Editing a minibinder against an ABM domain-containing protein

The starting design was an 84-residue minibinder with three helices and a serine-rich loop between the first two. It had no reliably predicted position on its target, an ABM domain-containing protein from the Bacteroidota/Chlorobiota group. All structures and outcomes here were computed, and none was tested by experiment.

Target sequence: MSIEYIRFKIGEEHQFNFVQAIREACKIIAAYPECLNYEIIQCEEDTTLFVWRIAWTSTDAHLNGFRKDKIFEPFYQLMQPFISFIQEMNHYNKIV

Starting binder sequence: SFEEIEEEVEEELEERLEEAAEKFEEENGSSSSSSGSEVEKLLDKLERVAYRILRRYRKRYGFSEEELERLENLKDMVIASYFF

Here is the predicted structure of the unmutated complex.
């Protein structure tokens, strides 16, 4: 199991569109068999900071499965406007 | 056929953008940048490389508006795969 964390910094003027896009993108990811669960959370101390946590069956399932599946097309169309707001993206192994 | 050209474009995009991303990482000297400015710099580099590739194909083949839109979507997809 691989856990993806994507951190965004989203200015207030972009947050409505960001949340609407991510709601639709989450529906797409949820339909993909190798996606186990997801959540999107906002920082209380700085409301411009968001984290998208996505649990995949494996890093390979994300990078060589989902990214190469045709379902990725509607996903990238929704999320493309927000690429420049990404602060980091990494995959993590669950230790505990 | 356009589909064959589209496959050539995708293959070249994948190859050249991977090379650009690798060079970007080497020039920064450290593993994964976590700053927003590094993401913007990588995105800008990838878009410039992709633009030059598409411009060369556009000059060579004289695509229709529909074909140009498909190639632009392909470019956007390949670039997005470096961030999602």
């Amino acid at each position: 199991m691989s856990i993806e964390y994507i951190r965004f910094k989203i200015g207030e003027e972009h947050q409505f569109n960001f949340v609407q896009a991510i709601r639709e993108a989450c529906k797409i990811i949820a339909a993909y068999p190798e996606c186990l669960n997801y959540e999107i959370i906002q920082c209380e101390e700085d409301t411009t900071l968001f984290v998208w946590r996505i649990a995949w069956t494996s890093t390979d399932a994300h990078l060589n499965g989902f990214r190469k599946d045709k379902i990725f097309e509607p996903f990238y169309q929704l999320m493309q406007p927000f690429i420049s707001f990404i602060q980091e993206m990494n995959h993590y192994n669950k230790i505990v | 056929s356009f589909e064959e050209i589209e496959e050539e474009v995708e293959e070249e995009l994948e190859e050249r953008l991977e090379e650009a991303a690798e060079k970007f990482e080497e020039e920064n000297g450290s593993s994964s940048s976590s700053s927003g400015s590094e993401v913007e710099k990588l995105l800008d580099k990838l878009e410039r490389v992709a633009y030059r590739i598409l411009r060369r194909y556009r000059k060579r083949y004289g695509f229709s508006e529909e074909e140009l839109e498909r190639l632009e979507n392909l470019k956007d997809m390949v670039i997005a795969s470096y961030f999602f």

Each trial was built on and compared with the current lead, meaning the best design up to that point. Residues belong to the binder unless marked as the target's.

Trial 1. Judged against the starting design, the M77Y/F84W variant's predicted hold on the target was neither firmer nor looser. The edits put larger aromatic side chains in helix 3 and at the C-terminus. The binder had no dependable placement before or after, so no contacts could be compared, and the starting design remained the current lead.

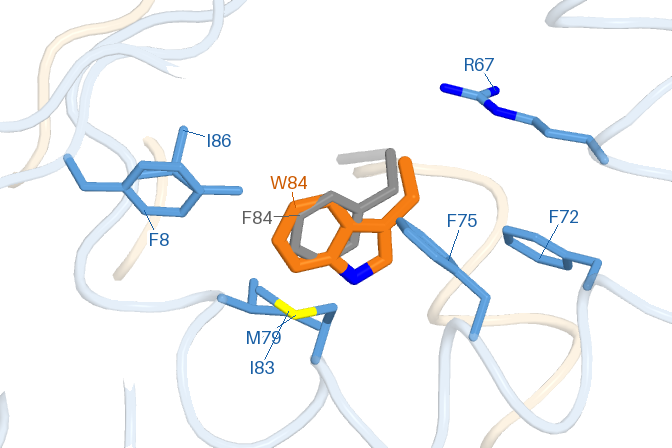
F84W near target F8, F75, M79 and I86, with the old side chain gray, the new one orange and target residues blue. These views use one predicted model apiece and draw its polar contacts as dashes; some don't hold up in repeat predictions, and the text doesn't count them.

Trial 2. Introducing S33F/A80T/Y82F gave tighter predicted binding. The binder now took up a defined position, with loop residue F33 against target E88 and M89. In helix 3, T80 rested on target F72, Y76 and I83, while F82 only grazed target R67. The added bulk at 33 and 80 plausibly helped seat the binder, though no edit was tested alone. All three were carried forward.

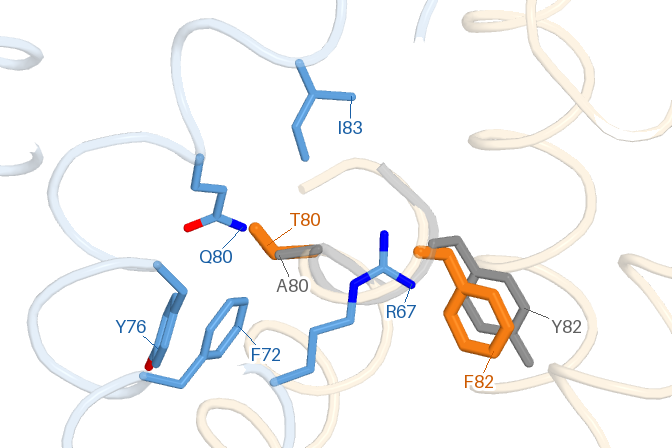
A80T and Y82F with target R67, F72, Y76 and I83.

Trial 3. For S35H/E40K/T80L/F84V, predicted affinity was severely compromised. In the current lead, F84 filled a hydrophobic pocket lined by target I6, F8, W52, F75, M79, I83 and I86, and its backbone hydrogen-bonded to target H62. The variant had no settled position. Valine may have been too small for that pocket, although the other edits also fell at the interface. The edits were dropped.

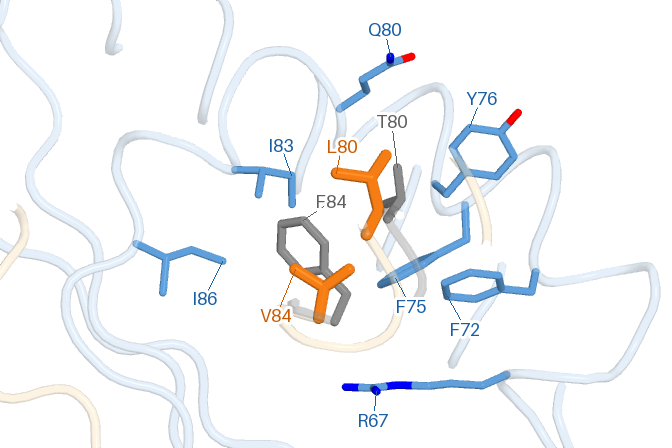
F84V and T80L with target F72, F75, Y76 and I83.

Trial 4. With F33Y/S35N/V39I/E40R, modelled binding improved relative to the current lead. Y33 gave up contact with target E88 but gained a backbone-to-backbone hydrogen bond with target M89, and N35 kept the one serine had made with target Q87. In helix 2, I39 lay on target I86 and Q87, where valine had met target I83 and I86, and R40 leaned on target S84, which glutamate had only brushed. Better pairing with the target strand may have outweighed the loss of a hydrogen bond from S32 to target N90. This became the current lead.

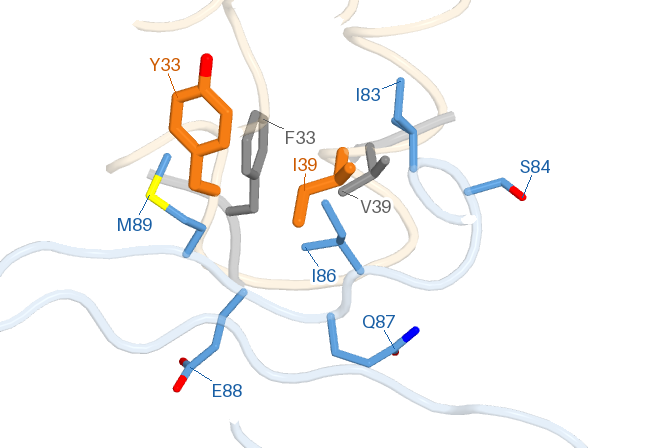
F33Y and V39I with target I86, Q87, E88 and M89.

Trial 5. The binder received L43Y/D44A, and the computed outcome was an improvement. Both edits lay in helix 2. Y43 sat against target I83 as leucine had, and position 44 made no lasting target contact in either form, so the contacts did not explain the gain. Alanine's preference for helices may have contributed. Both edits were kept.

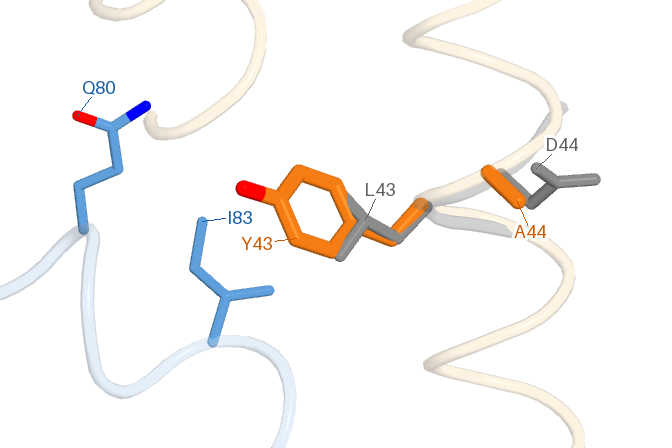
L43Y and D44A with target Q80 and I83.

Trial 6. Against the current lead, the Y33F/Y43L/F82Y/F84I variant's predicted hold was far looser. Positions 33, 43 and 82 kept their partners. I84 met target F72, F75 and M79 but lacked phenylalanine's reach to target I6, F8, W52, I83 and I86, and packing by R40 and S81 was also lost. An underfilled pocket was a likely cause, suggesting that hydrophobicity alone was not enough there. Nothing was carried forward.

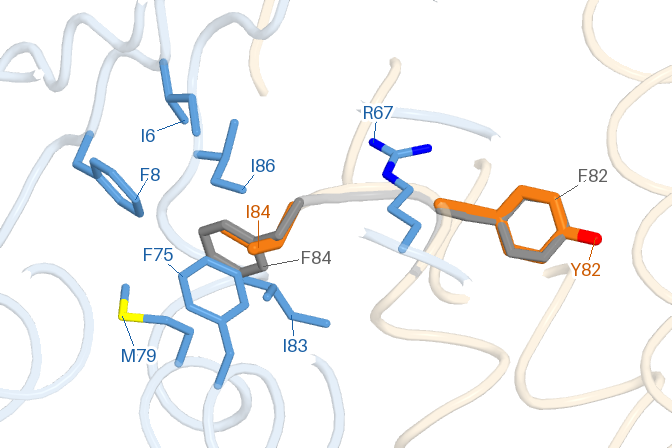
F84I and F82Y with target I6, F8, R67, F75 and M79.

Trial 7. Introducing Y43F/M77Q led to much looser modelled binding. F43 still touched target I83, without tyrosine's hydroxyl. M77 had lain across target F72, E73 and Y76, and glutamine kept only the aromatic partners. A polar amide probably suited those rings less well than methionine did, but the missing hydroxyl could also have mattered. The current lead stood.

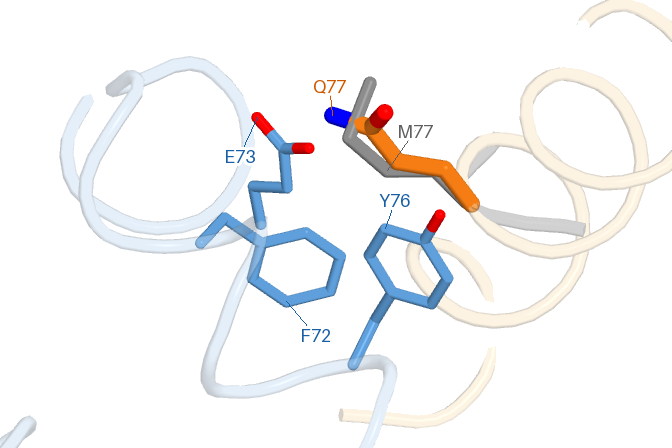
M77Q with target F72, E73 and Y76.

Trial 8. Expected affinity for I39L/N73M/S81P was heavily compromised. Position 39 lost target Q87, both 81 and M77 came off target F72, and D76 lost its hydrogen bond to target Q80. Position 73 kept its backbone bond to target Y76, and new loop bonds to target N90 did not compensate. Proline, which lacks a backbone NH, may have distorted the end of helix 3. The variant was set aside.

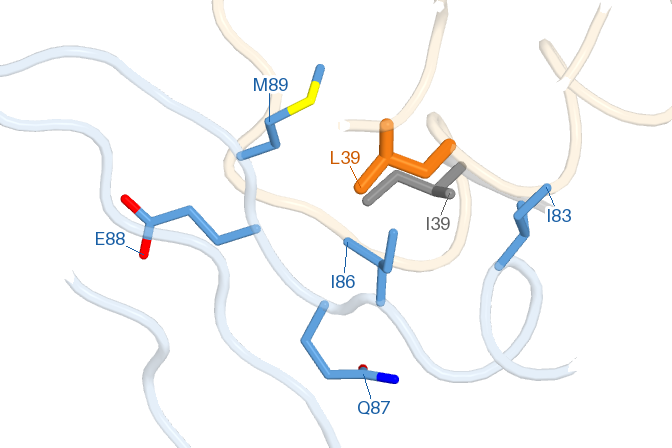
I39L with target I86, Q87 and E88.

Trial 9. With Y33H/Y43A/F82M/F84L, predicted binding deteriorated sharply. The binder could no longer be placed with confidence. The replaced rings had covered target M89, target I83 and the pocket, so the combined loss of packing surface was a reasonable explanation, though no single edit could be blamed. None was kept.

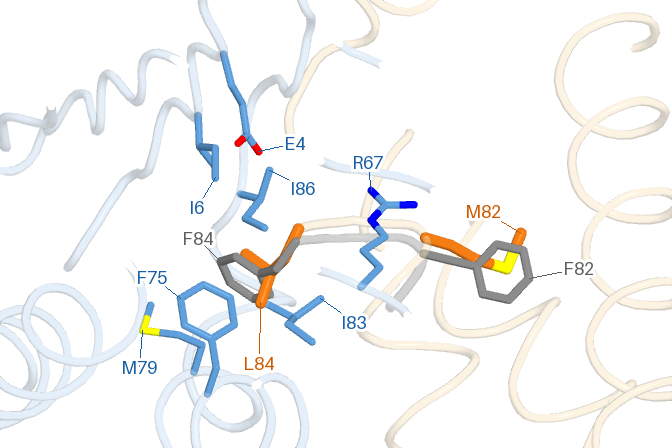
F84L and F82M with target I6, R67, F75 and M79.

Trial 10. The edits were Y43L/T80S/F83V/F84Y, and the computed outcome was a steep decline. S80, lacking threonine's methyl group, kept target Y76 but lost target F72 and I83. Y84 hydrogen-bonded to the backbone of target M79 and I83 but lost target I6 and W52, perhaps because its hydroxyl shifted the ring. L43 and V83 still reached target I83, while the hydrogen bonds from N73 and D76 disappeared. The current lead was unchanged.

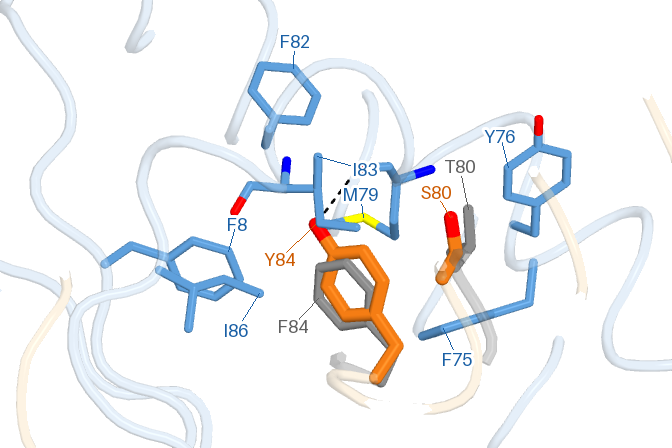
F84Y and T80S with target F8, Y76, M79 and I83.

Trial 11. Compared with the current lead, the Y33D/D76Q/F83E/F84V variant's modelled hold was much looser. No dependable arrangement emerged. Carboxylates replaced the rings that had rested on target M89 and I83, and valine again replaced the pocket residue. Charge beside nonpolar side chains and a poorly filled pocket could each have been costly. The edits were discarded.

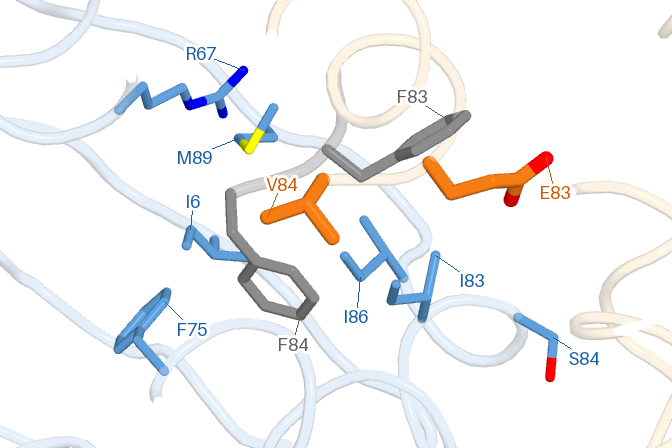
F84V and F83E with target I6, F75, I83 and I86.

Trial 12. Introducing E6Y/S30P/Y33F left predicted binding about steady. Position 6 in helix 1 and position 30 in the loop had no consistent target contact before or after. F33 preserved both the backbone bond and the packing with target M89, which suggested that the hydroxyl was dispensable. S34 gained a hydrogen bond to target N90 without evident benefit, and the current lead stayed.

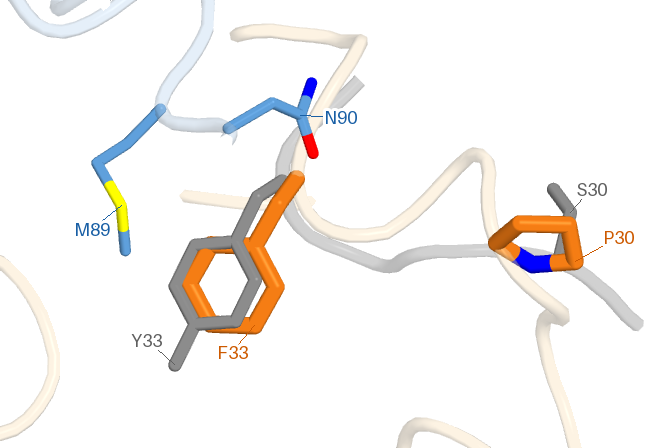
Y33F and S30P with target M89 and N90.

Trial 13. For I39L/R40Q, computed affinity was compromised. L39 still met target I86, Q87 and E88. Q40 kept arginine's contacts with target S84 and added a hydrogen bond to the backbone of target I83, and the Y33 backbone gained one to target N90. These contacts did not account for the decline, which might have reflected leucine's different branching or the lost charge. Neither edit was kept.

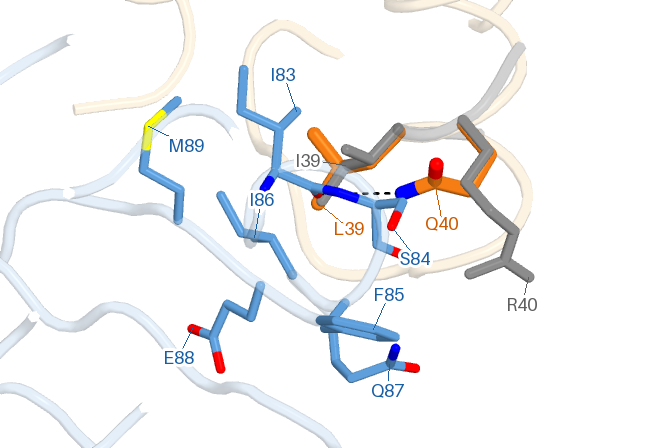
I39L and R40Q with target I83, S84, I86 and Q87.

Trial 14. With S31D/Y43H/N73A/F84H, modelled binding deteriorated greatly. H43 and A73 retained the earlier contacts, and position 31 lost only a glancing touch on target N90. H84 added a backbone bond to target R67, but its packing shrank to target F75 and M79. The smaller, more polar ring was probably a poor match for the pocket. The current lead was retained.

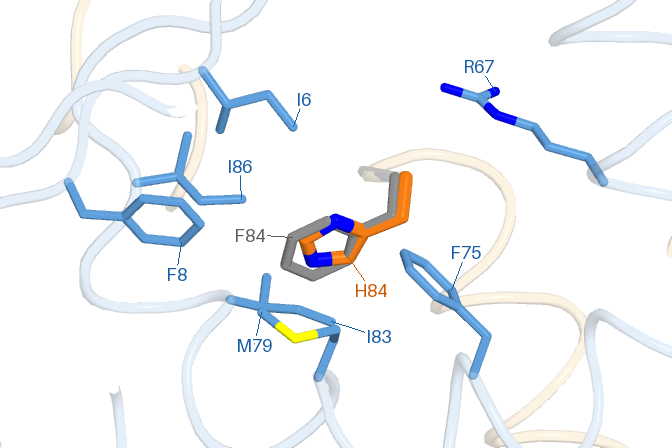
F84H with target I6, F8, R67, F75 and M79.

Trial 15. The binder was given G36L/R40H/F84E, and the predicted result was a large decline. Its position on the target became uncertain. G36, at the start of helix 2, had paired with the backbone of target Q87, where leucine may have been crowded, and R40 had bonded to the backbone of target S84. Burying glutamate in the hydrophobic pocket would probably have been costly too. The edits were dropped.

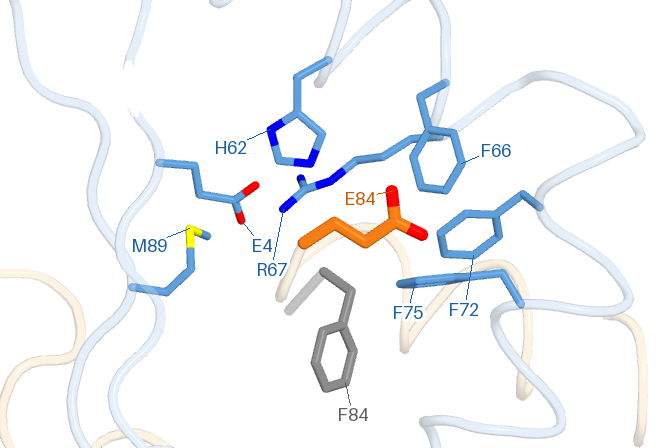
F84E, with the variant laid onto the earlier design's pose, near target H62, F66, R67, F72 and F75.

Trial 16. Judged against the current lead, the R40S/M77A/F83L variant's expected hold was far looser. No clear binding position remained. Each edit shortened a contacting side chain: R40 had faced target S84, M77 the patch around target F72 and Y76, and F83 target I83. As in trial 7, losing M77 was a plausible contributor, and keeping F84 was not sufficient. The variant was not adopted.

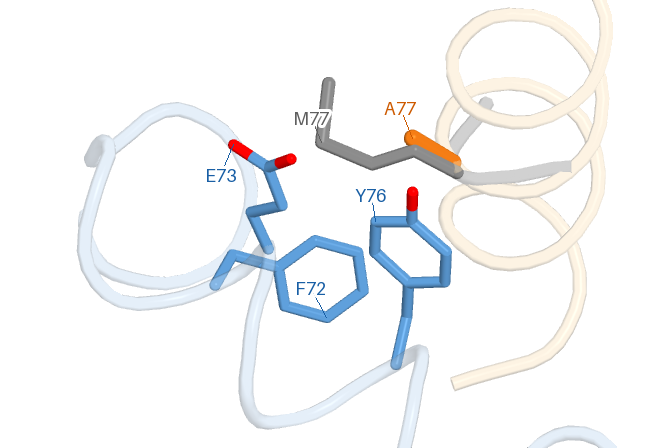
M77A with target F72, E73 and Y76.

Trial 17. When Y33W/R40S was introduced, computed binding held roughly steady. W33 kept the backbone bond and packing with target M89. S40 lost arginine's hydrogen bond and only skimmed target S84, while S34 gained a bond to target N90. Unless the edits offset each other, arginine was not essential, which pointed toward M77A or F83L as the trouble in trial 16. The current lead stood.

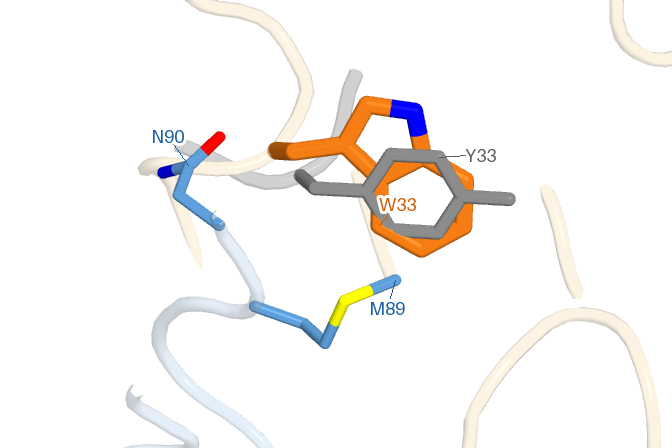
Y33W with target M89 and N90.

Trial 18. Predicted affinity for D76K/T80I/F82H/F84M was badly compromised. The variant found no reliable seat. D76K reversed the charge of the residue that had hydrogen-bonded to target Q80, T80I added bulk beside target F72 and Y76, and F84M traded the pocket's flat ring for a flexible chain. Any of these could have contributed, and nothing was kept.

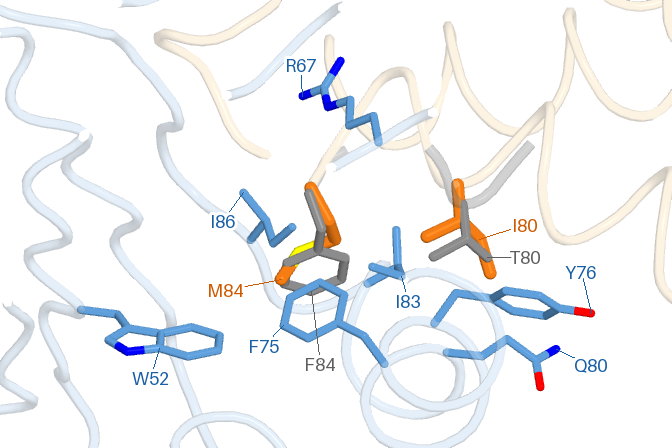
F84M and T80I with target W52, F75, Y76 and I83.

Trial 19. With N35T/I39Q/N73L/D76M, modelled binding deteriorated steeply. The binder again lacked a well-defined placement. N35 and N73 had bonded through their backbones, which other side chains could in principle preserve. The likelier costs were a polar glutamine beside target I86 and the loss of the D76 bond to target Q80, though neither was isolated. The edits were not carried forward.

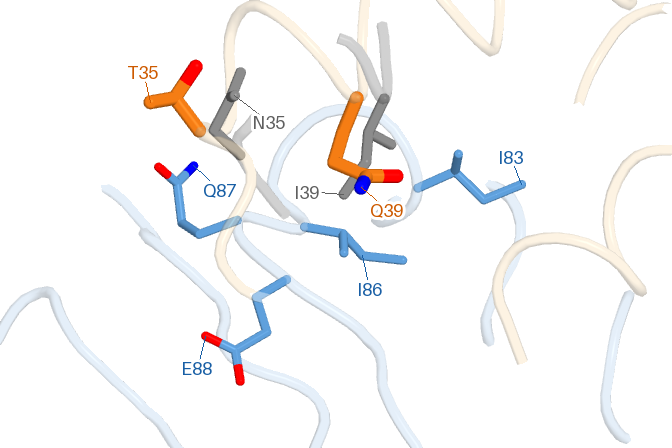
I39Q and N35T with target I86, Q87 and E88.

The best design overall came from trial 5 and differed from the start by S33Y/S35N/V39I/E40R/L43Y/D44A/A80T/Y82F. It was predicted to bind far better than the starting design, with a confidently modelled interface.

Final binder sequence: SFEEIEEEVEEELEERLEEAAEKFEEENGSSSYSNGSEIRKLYAKLERVAYRILRRYRKRYGFSEEELERLENLKDMVITSFFF

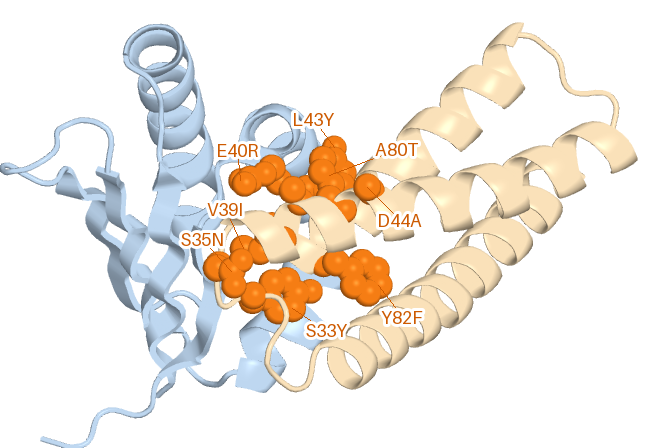
The whole final complex, with the target pale blue, the binder pale orange and side chains that differ from the start as orange spheres.

Because edits always came in groups, preferences at single positions remained inferences. The predictions most consistently favored phenylalanine at binder position 84, filling the pocket formed by target I6, F8, W52, F75, M79, I83 and I86. Once the binder was seated, every variant that replaced it fared far worse, whether with an aliphatic residue, methionine, histidine, tyrosine or glutamate. Nearby, the predictions favored methionine at 77 and compact threonine at 80 against target F72 and Y76, aromatic Y43 and F83 against target I83, and a hydrogen-bonding D76 opposite target Q80. The backbones of N73 and S81 bonded to target Y76 and R67, respectively.

Along the target strand, the predictions favored backbone pairing of binder positions 33, 35 and 36 with target M89 and Q87, supported by glycine at 36 and isoleucine at 39. Tyrosine, phenylalanine and tryptophan all appeared acceptable at 33, and position 40 seemed able to take serine as well as arginine. Extra hydrogen bonds to target N90 never accompanied an improvement. The predictions argued against replacing F84, putting proline at 81, or placing smaller or more polar side chains at the hydrophobic contacts made by 39, 77 and 83.